# Shaping a minibinder for PuuR

The target is PuuR from Burkholderiales, a transcriptional regulator of the helix-turn-helix type. The site of interest is a mostly helical patch with a short loop running through it.

Target sequence: MEFMSPHTSPEHLIPQRVREERMRRGLTLDQLATQAGVSRAMISKIERGESSPTAVLLSRIADAMGLSMSALMREPRSAPTAIQRVQEQQQWTDPATGYVRRLLSPPGDAAEVEIVAVELPPGQTVSFVASATLHSDDQILLLEGQLTLTSGATVYELQPGDCARVSTLEEQSFGNGGTTAARYLVIKRHFR

Starting minibinder, 63 residues: MSAREAYRALKLLMKQLEEAINKGDWENALDTAEDVVDASFLLVEAIKRVIANGGKPDEAESQ

Predicted complex (target, then binder):
């Protein structure tokens, strides 16, 4: 199933959001680069829109600032709504893997729970380091395809309809060894 | 960014700029000075919005 975002692609929003949140915290380029584990040149290129970050890199940048990836993909302080229509949802594609991430939750004070839809192409794997500042308890609901989910040292093989519970306190890896796209929901409950 | 947030960011960045200058880290000093320029512009724009709103900060705009 393919999702669309009829408004603003977060690709051009990400540079502005990264710079704004870094400046809000009084961090230099060097300080953010050190905290995210990347080069100063990479942060500078991202902020100028000269390089598109991977999902892994964007996750590390967001965590270095105590933010979710979604916070860097959405206009700051969007007006709260009770509903977000499918055509209004932000959709972002990881340039490294073709991993597609769609933010389903309406903007506003949805303080505890965020729902993200993911499409992971066949043959691809995306691995995230353990979070250091903003954590989440995640439930992974596989809708289509197959998914190998690794949480720390534990490996789960999911089939459509399976739901697994994991935490970002552990390193997580999402692998699709199948021949079709894997489509799943990530239901995140954030905590510090 | 609200006027209060822009002002706070400006203060933090000025401290970082001072530290970079004191260490002779001129590349960081330049980058941070450019951040100071941007934060100052945001502060001016935020203050203009307060004035346009009758001297009352806009909660949704103050983000």
């Amino acid at each position: 199933m393919e999702f669309m975002s009829p408004h603003t692609s977060p690709e051009h929003l990400i540079p502005q959001r990264v710079r704004e949140e870094r400046m809000r915290r009084g961090l230099t380029l060097d300080q953010l680069a050190t905290q995210a584990g990347v080069s100063r040149a990479m942060i500078s290129k991202i902020e100028r829109g000269e390089s598109s970050p991977t999902a892994v890199l964007l996750s590390r940048i967001a965590d270095a600032m105590g933010l979710s990836m979604s916070a860097l993909m959405r206009e700051p302080r969007s007006a709260p709504t009770a509903i977000q229509r499918v055509q209004e949802q932000q959709q972002w594609t990881d340039p490294a893997t073709g991993y597609v991430r769609r933010l389903l939750s309406p903007p506003g004070d949805a303080a505890e729970v965020e729902i993200v839809a993911v499409e992971l192409p066949p043959g691809q794997t995306v691995s995230f380091v353990a979070s250091a500042t903003l954590h989440s308890d995640d439930q992974i609901l596989l809708l289509e395809g197959q998914l190998t989910l690794t949480s720390g040292a534990t490996v789960y093989e999911l089939q459509p309809g399976d739901c697994a519970r994991v935490s970002t306190l552990e390193e997580q890896s999402f692998g699709n060894g199948g021949t079709t796209a894997a489509r799943y929901l990530v239901i995140k409950r954030h905590f510090r | 960014m609200s006027a209060r947030e822009a002002y706070r960011a400006l203060k933090l960045l000025m401290k970082q700029l001072e530290e970079a200058i004191n260490k002779g880290d001129w590349e960081n000093a330049l980058d941070t000075a450019e951040d100071v320029v941007d934060a100052s512009f945001l502060l001016v724009e935020a203050i203009k919005r307060v004035i346009a709103n009758g001297g009352k900060p806009d909660e949704a705009e103050s983000q």

On the target, R19, R22, M23, R24 and R25 lead into the loop of G26, L27 and T28, with L29, D30, Q31 and R40 in the helices beyond. Each binder mutant is compared with the working design, meaning the best one so far. All structures and binding effects here are computed rather than measured, so they may be mistaken.

## The middle and start of helix 2

What happens when D35E lengthens an acidic side chain in the binder's helix 2?

Result: A predicted loss of binding, so D35 stays. Glutamate keeps the charge and adds one carbon. Neither the starting design nor the mutant can be placed reliably on the target, so contacts cannot explain the difference.

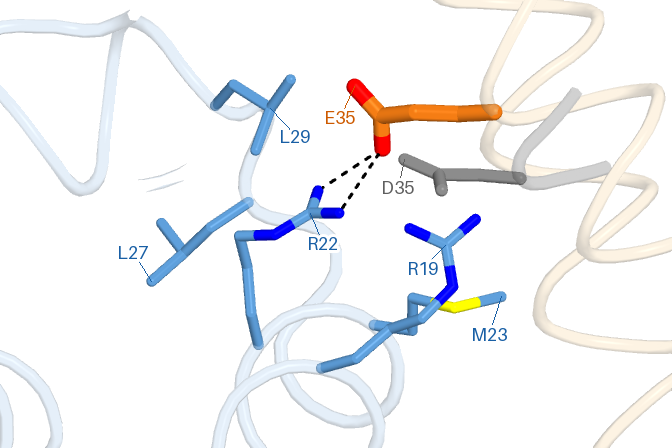
Binder mutation D35E, with the old side chain in gray, the new one in orange, and target R19, R22, M23, L27 and L29 in blue. Each close-up shows one of several predicted models, with close polar atoms joined by dashes; the text counts only contacts that most of the models share.

What about reversing that charge with D35R, together with Q16S in helix 1?

Result: Computed binding goes down, and the pair is set aside. The binding arrangement is again uncertain, and this mutant alone cannot separate the two mutations.

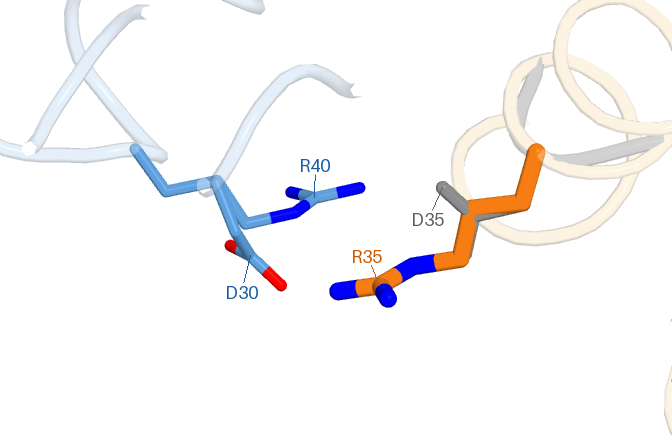
D35R with target D30 and R40, the old binder overlaid on the new pose.

How does N28S, a smaller polar residue early in helix 2, fare?

Result: It is expected to reduce affinity, and N28 remains. Serine can still form hydrogen bonds at shorter reach, but there is no trustworthy model of the complex to show whether reach matters.

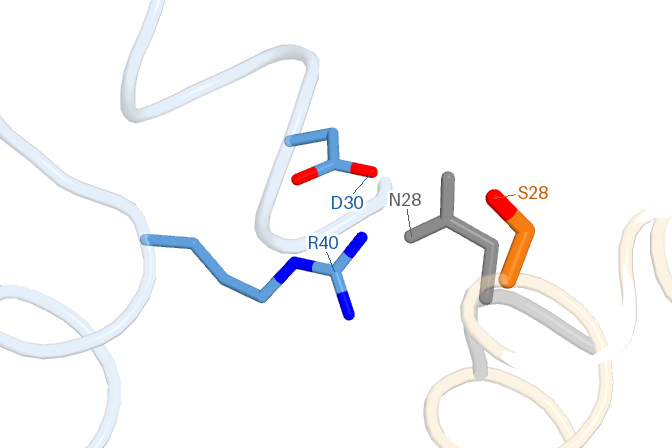
N28S with target D30 and R40.

And a large aromatic residue at the same position, N28Y?

Result: This is also predicted to diminish binding. Neither shrinking nor enlarging the asparagine helps, though the binder's placement remains too doubtful to say why.

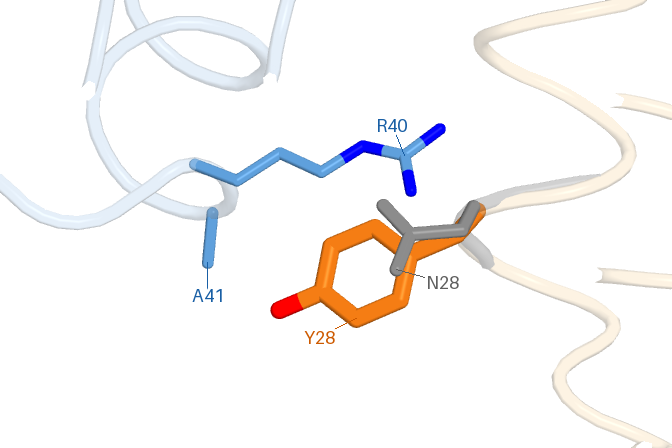
N28Y with target R40 and A41, the old binder overlaid on the new pose.

## Helix 1 and the target loop

What does L12M, a flexible hydrophobic side chain replacing a branched one, do in helix 1?

Result: The mutant shows a predicted loss, leaving the starting sequence as the working design. No dependable contacts are available to explain it.

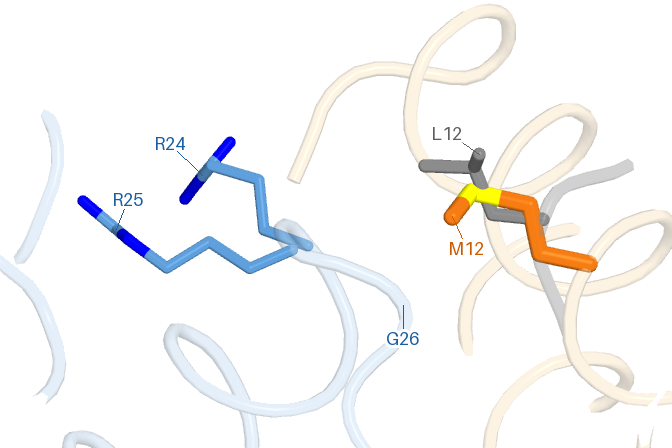
L12M with target R24, R25 and G26.

What does Q16S do on its own?

Result: A large predicted gain, and this mutant becomes the working design. The binder now has a well-defined position, with S16 hydrogen bonding to target Q31. A plausible reading is that serine fits a close approach where glutamine is too long. Since Q16S fares so much worse when paired with D35R, the arginine appears responsible for that earlier loss.

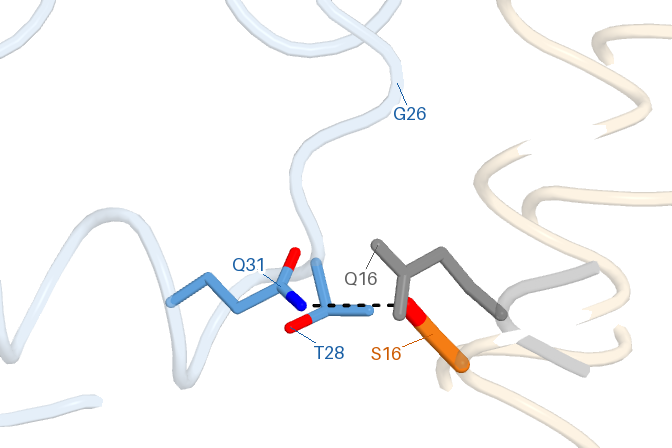
Q16S with target G26, T28 and Q31.

## Around target D30 and R40

What if E27W and D31I replace two acids in helix 2 with hydrophobic residues?

Result: Computed binding goes down sharply, and both acids stay. In the working design, E27 and D31 each form a salt bridge with target R40, and D31 also rests against target L29. The mutant no longer has a reliable placement. Removing both partners of the arginine is a likely cause, although the cost cannot be divided between the mutations.

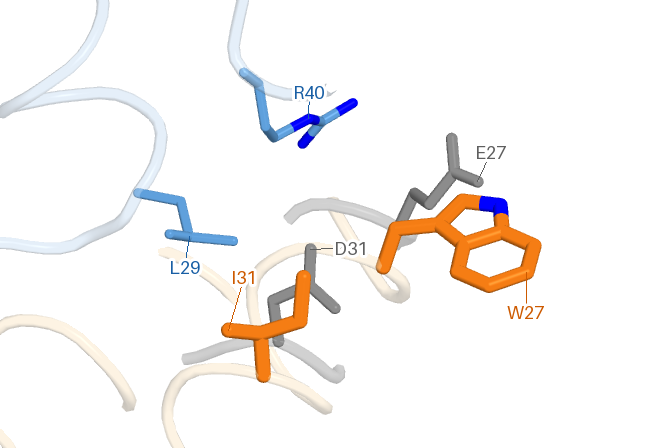
E27W and D31I with target L29 and R40.

How does an additional acid nearby, N28E, change things?

Result: It is expected to reduce affinity greatly and is dropped. Binder N28 lies against target D30. The glutamate contacts target T28, but also brings a negative charge close to that of D30, so repulsion probably contributes.

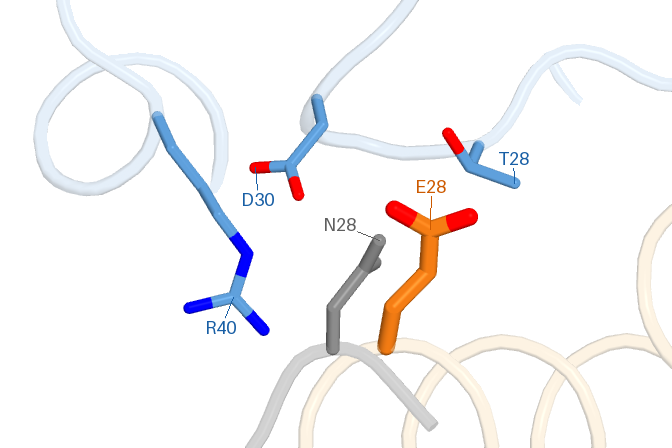
N28E with target T28, D30 and R40.

## The binder's tail and the length of helix 2

Does Q63N, at the binder's C terminus, make a difference?

Result: Predicted binding is essentially unchanged, and Q63 is retained. Neither amide makes lasting contact with the target from this loop.

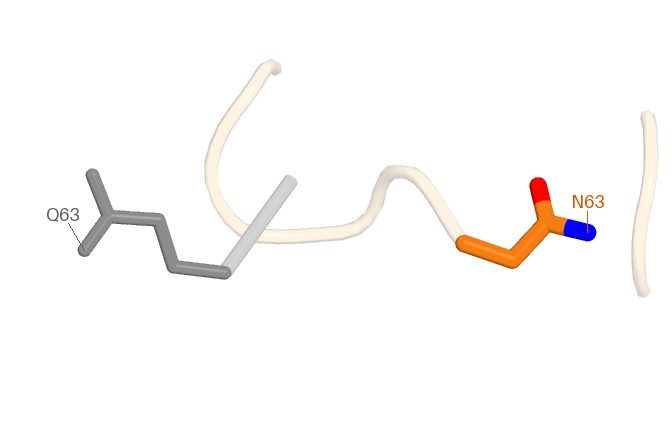
Q63N, the old binder overlaid on the new pose, with no target residue near enough to draw.

What comes of pairing D38E in helix 2 with A60I in the tail?

Result: The pair is predicted to boost binding, and both mutations join the working design. E38 keeps the salt bridge that D38 makes with target R19 and adds packing against target M23. In the tail, A60 only grazes target R77, and I60 has no consistent partner. The longer acid is the more obvious explanation, but neither mutation is tested alone.

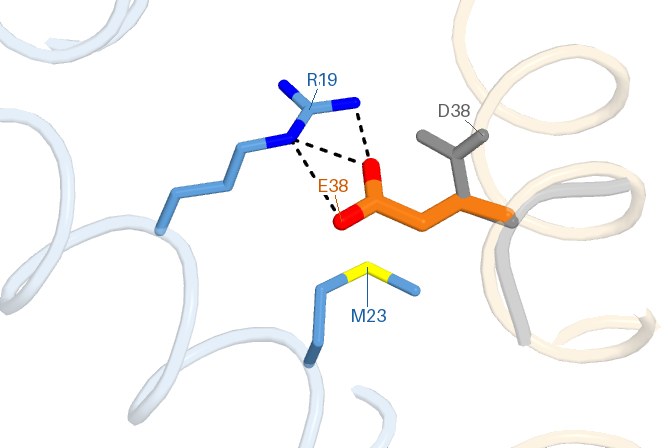
D38E with target R19 and M23.

What does a positive charge from N28K do opposite target D30?

Result: A predicted loss, so N28 stays. In the current working design, N28 just brushes target D30 and R40. Lysine packs against D30 and forms a salt bridge with it, which looks favorable and does not explain the outcome. The cost of restraining a flexible side chain, or the nearness of positive R40, might offset the new bridge.

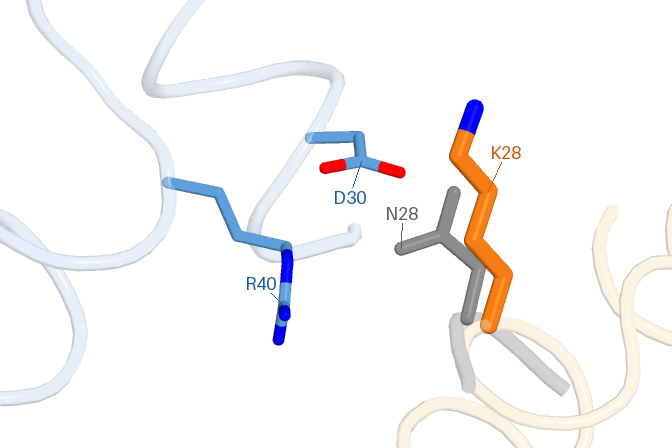
N28K with target D30 and R40.

How about E61F, which trades an acid in the tail for an aromatic ring?

Result: Computed binding holds about level, and the mutation is not kept. Neither side chain engages the target steadily. Elsewhere, the salt bridge from binder E27 to target R40 reappears; it comes and goes among these models, here without clear benefit.

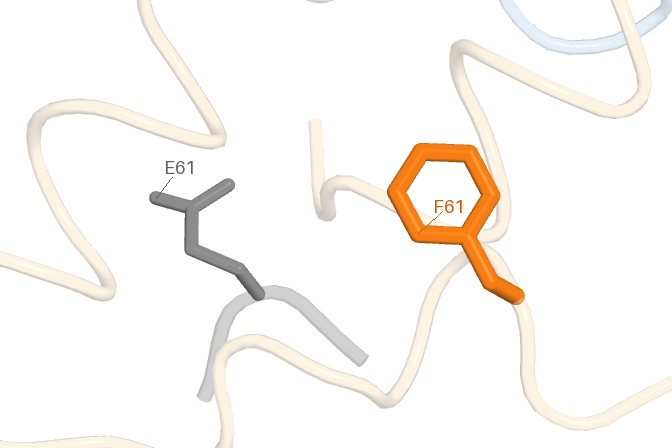
E61F, the old binder overlaid on the new pose, with no target residue within drawing range.

## Helix 1, the N terminus and target M23 to Q31

What follows when L13F puts an aromatic ring on helix 1?

Result: The mutation is expected to enhance affinity and is carried forward. L13 touches only target G26, whereas F13 spreads across M23, G26, L27 and T28. Glycine has no side chain, so it probably leaves room for a broad ring to lie against the loop. The bridge between binder E27 and target R40 returns here too, but its neutral showing with E61F points to the added packing as the likelier cause.

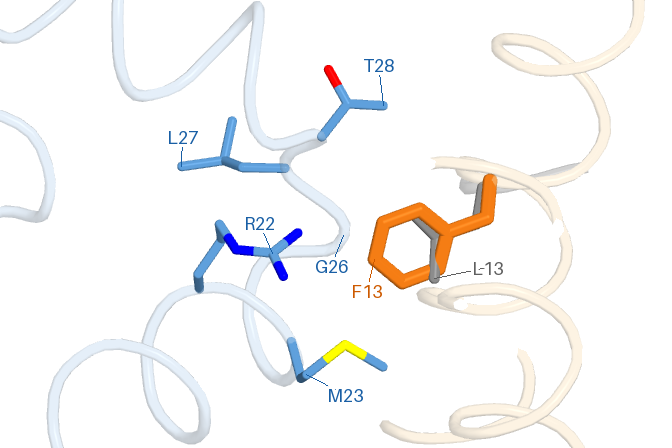
L13F with target R22, M23, G26, L27 and T28.

What is the effect of enlarging two residues, with M1W at the N terminus and S16N in helix 1?

Result: A large predicted loss, and neither is adopted. Binder M1 contacts target R24, and tryptophan adds target M23. N16 preserves the hydrogen bond to target Q31 while also touching T28. Elsewhere, binder E61 gains a salt bridge with target R77, but binder D35 loses its packing against M23.

Extra contacts evidently need not mean a better fit. Asparagine may crowd position 16, consistent with glutamine's poor showing there, or tryptophan may disturb the arrangement around M23. This mutant cannot distinguish the two.

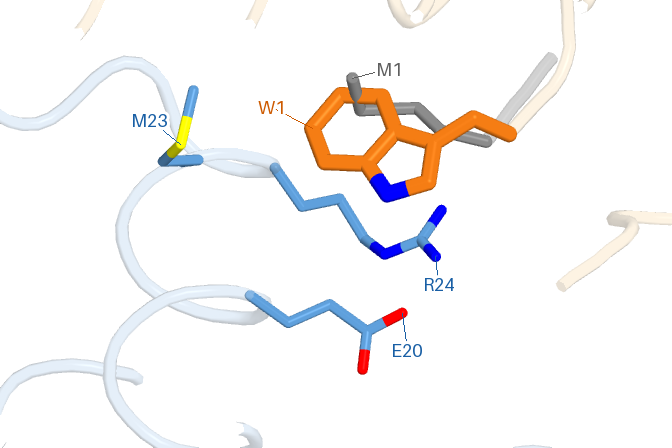
M1W with target E20, M23 and R24.

What do A3P and L12K, both in helix 1, do together?

Result: Expected affinity barely moves, so the working design stands. Position 3 has no stable target contact as either alanine or proline. K12 keeps leucine's contact with target G26 and adds a hydrogen bond to the backbone of target R25. Binder L42 gains packing against target M23, while binder E5 loses its salt bridge with target R24. These changes may roughly cancel.

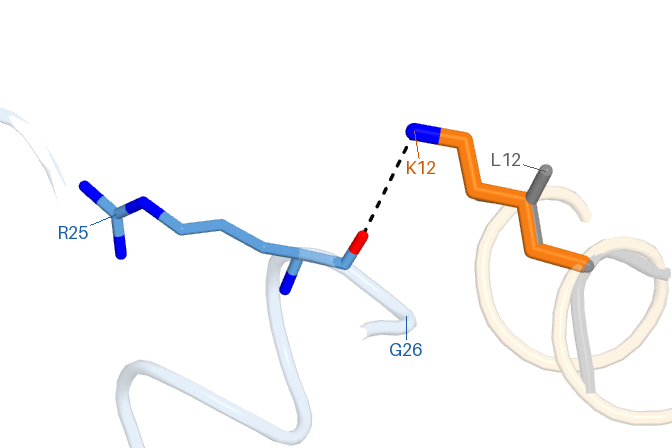
L12K with target R25 and G26.

## The interface as a whole

The best design overall is the L13F mutant, which also carries Q16S, D38E and A60I. It shows a large predicted gain over the start, and its interface is modelled with confidence.

Final sequence: MSAREAYRALKLFMKSLEEAINKGDWENALDTAEDVVEASFLLVEAIKRVIANGGKPDEIESQ

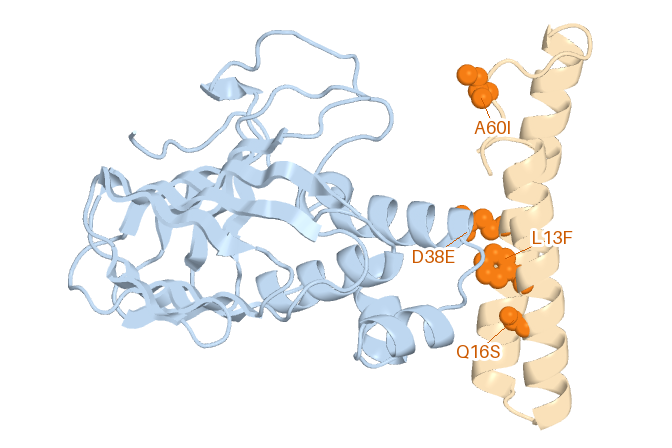
The final complex, with the target in pale blue, the binder in pale orange and the side chains that differ from the start as orange spheres.

On binder helix 1, the predictions favor a close fit to the target loop. That means an aromatic ring at position 13 to cover target M23 and G26 to T28, and a small polar serine at 16 to hydrogen bond with target Q31. Binder L12 also rests on G26, while M1 and E5 engage target R24.

On helix 2, they favor acids facing the target's arginines: binder E27 and D31 for R40, D35 for R19 and R22, and E38 for R19. Both D35 and E38 also lie against target M23, and binder T32 meets target T28. At position 28, beside target D30, asparagine is preferred to every replacement tried.

The predictions argue against making binder positions 27 and 31 both hydrophobic, reversing the charge at 35, placing either charge at 28, or using a longer amide at 16. The tail makes no lasting contact in the final model, and the single mutations tried there leave computed binding about where it is.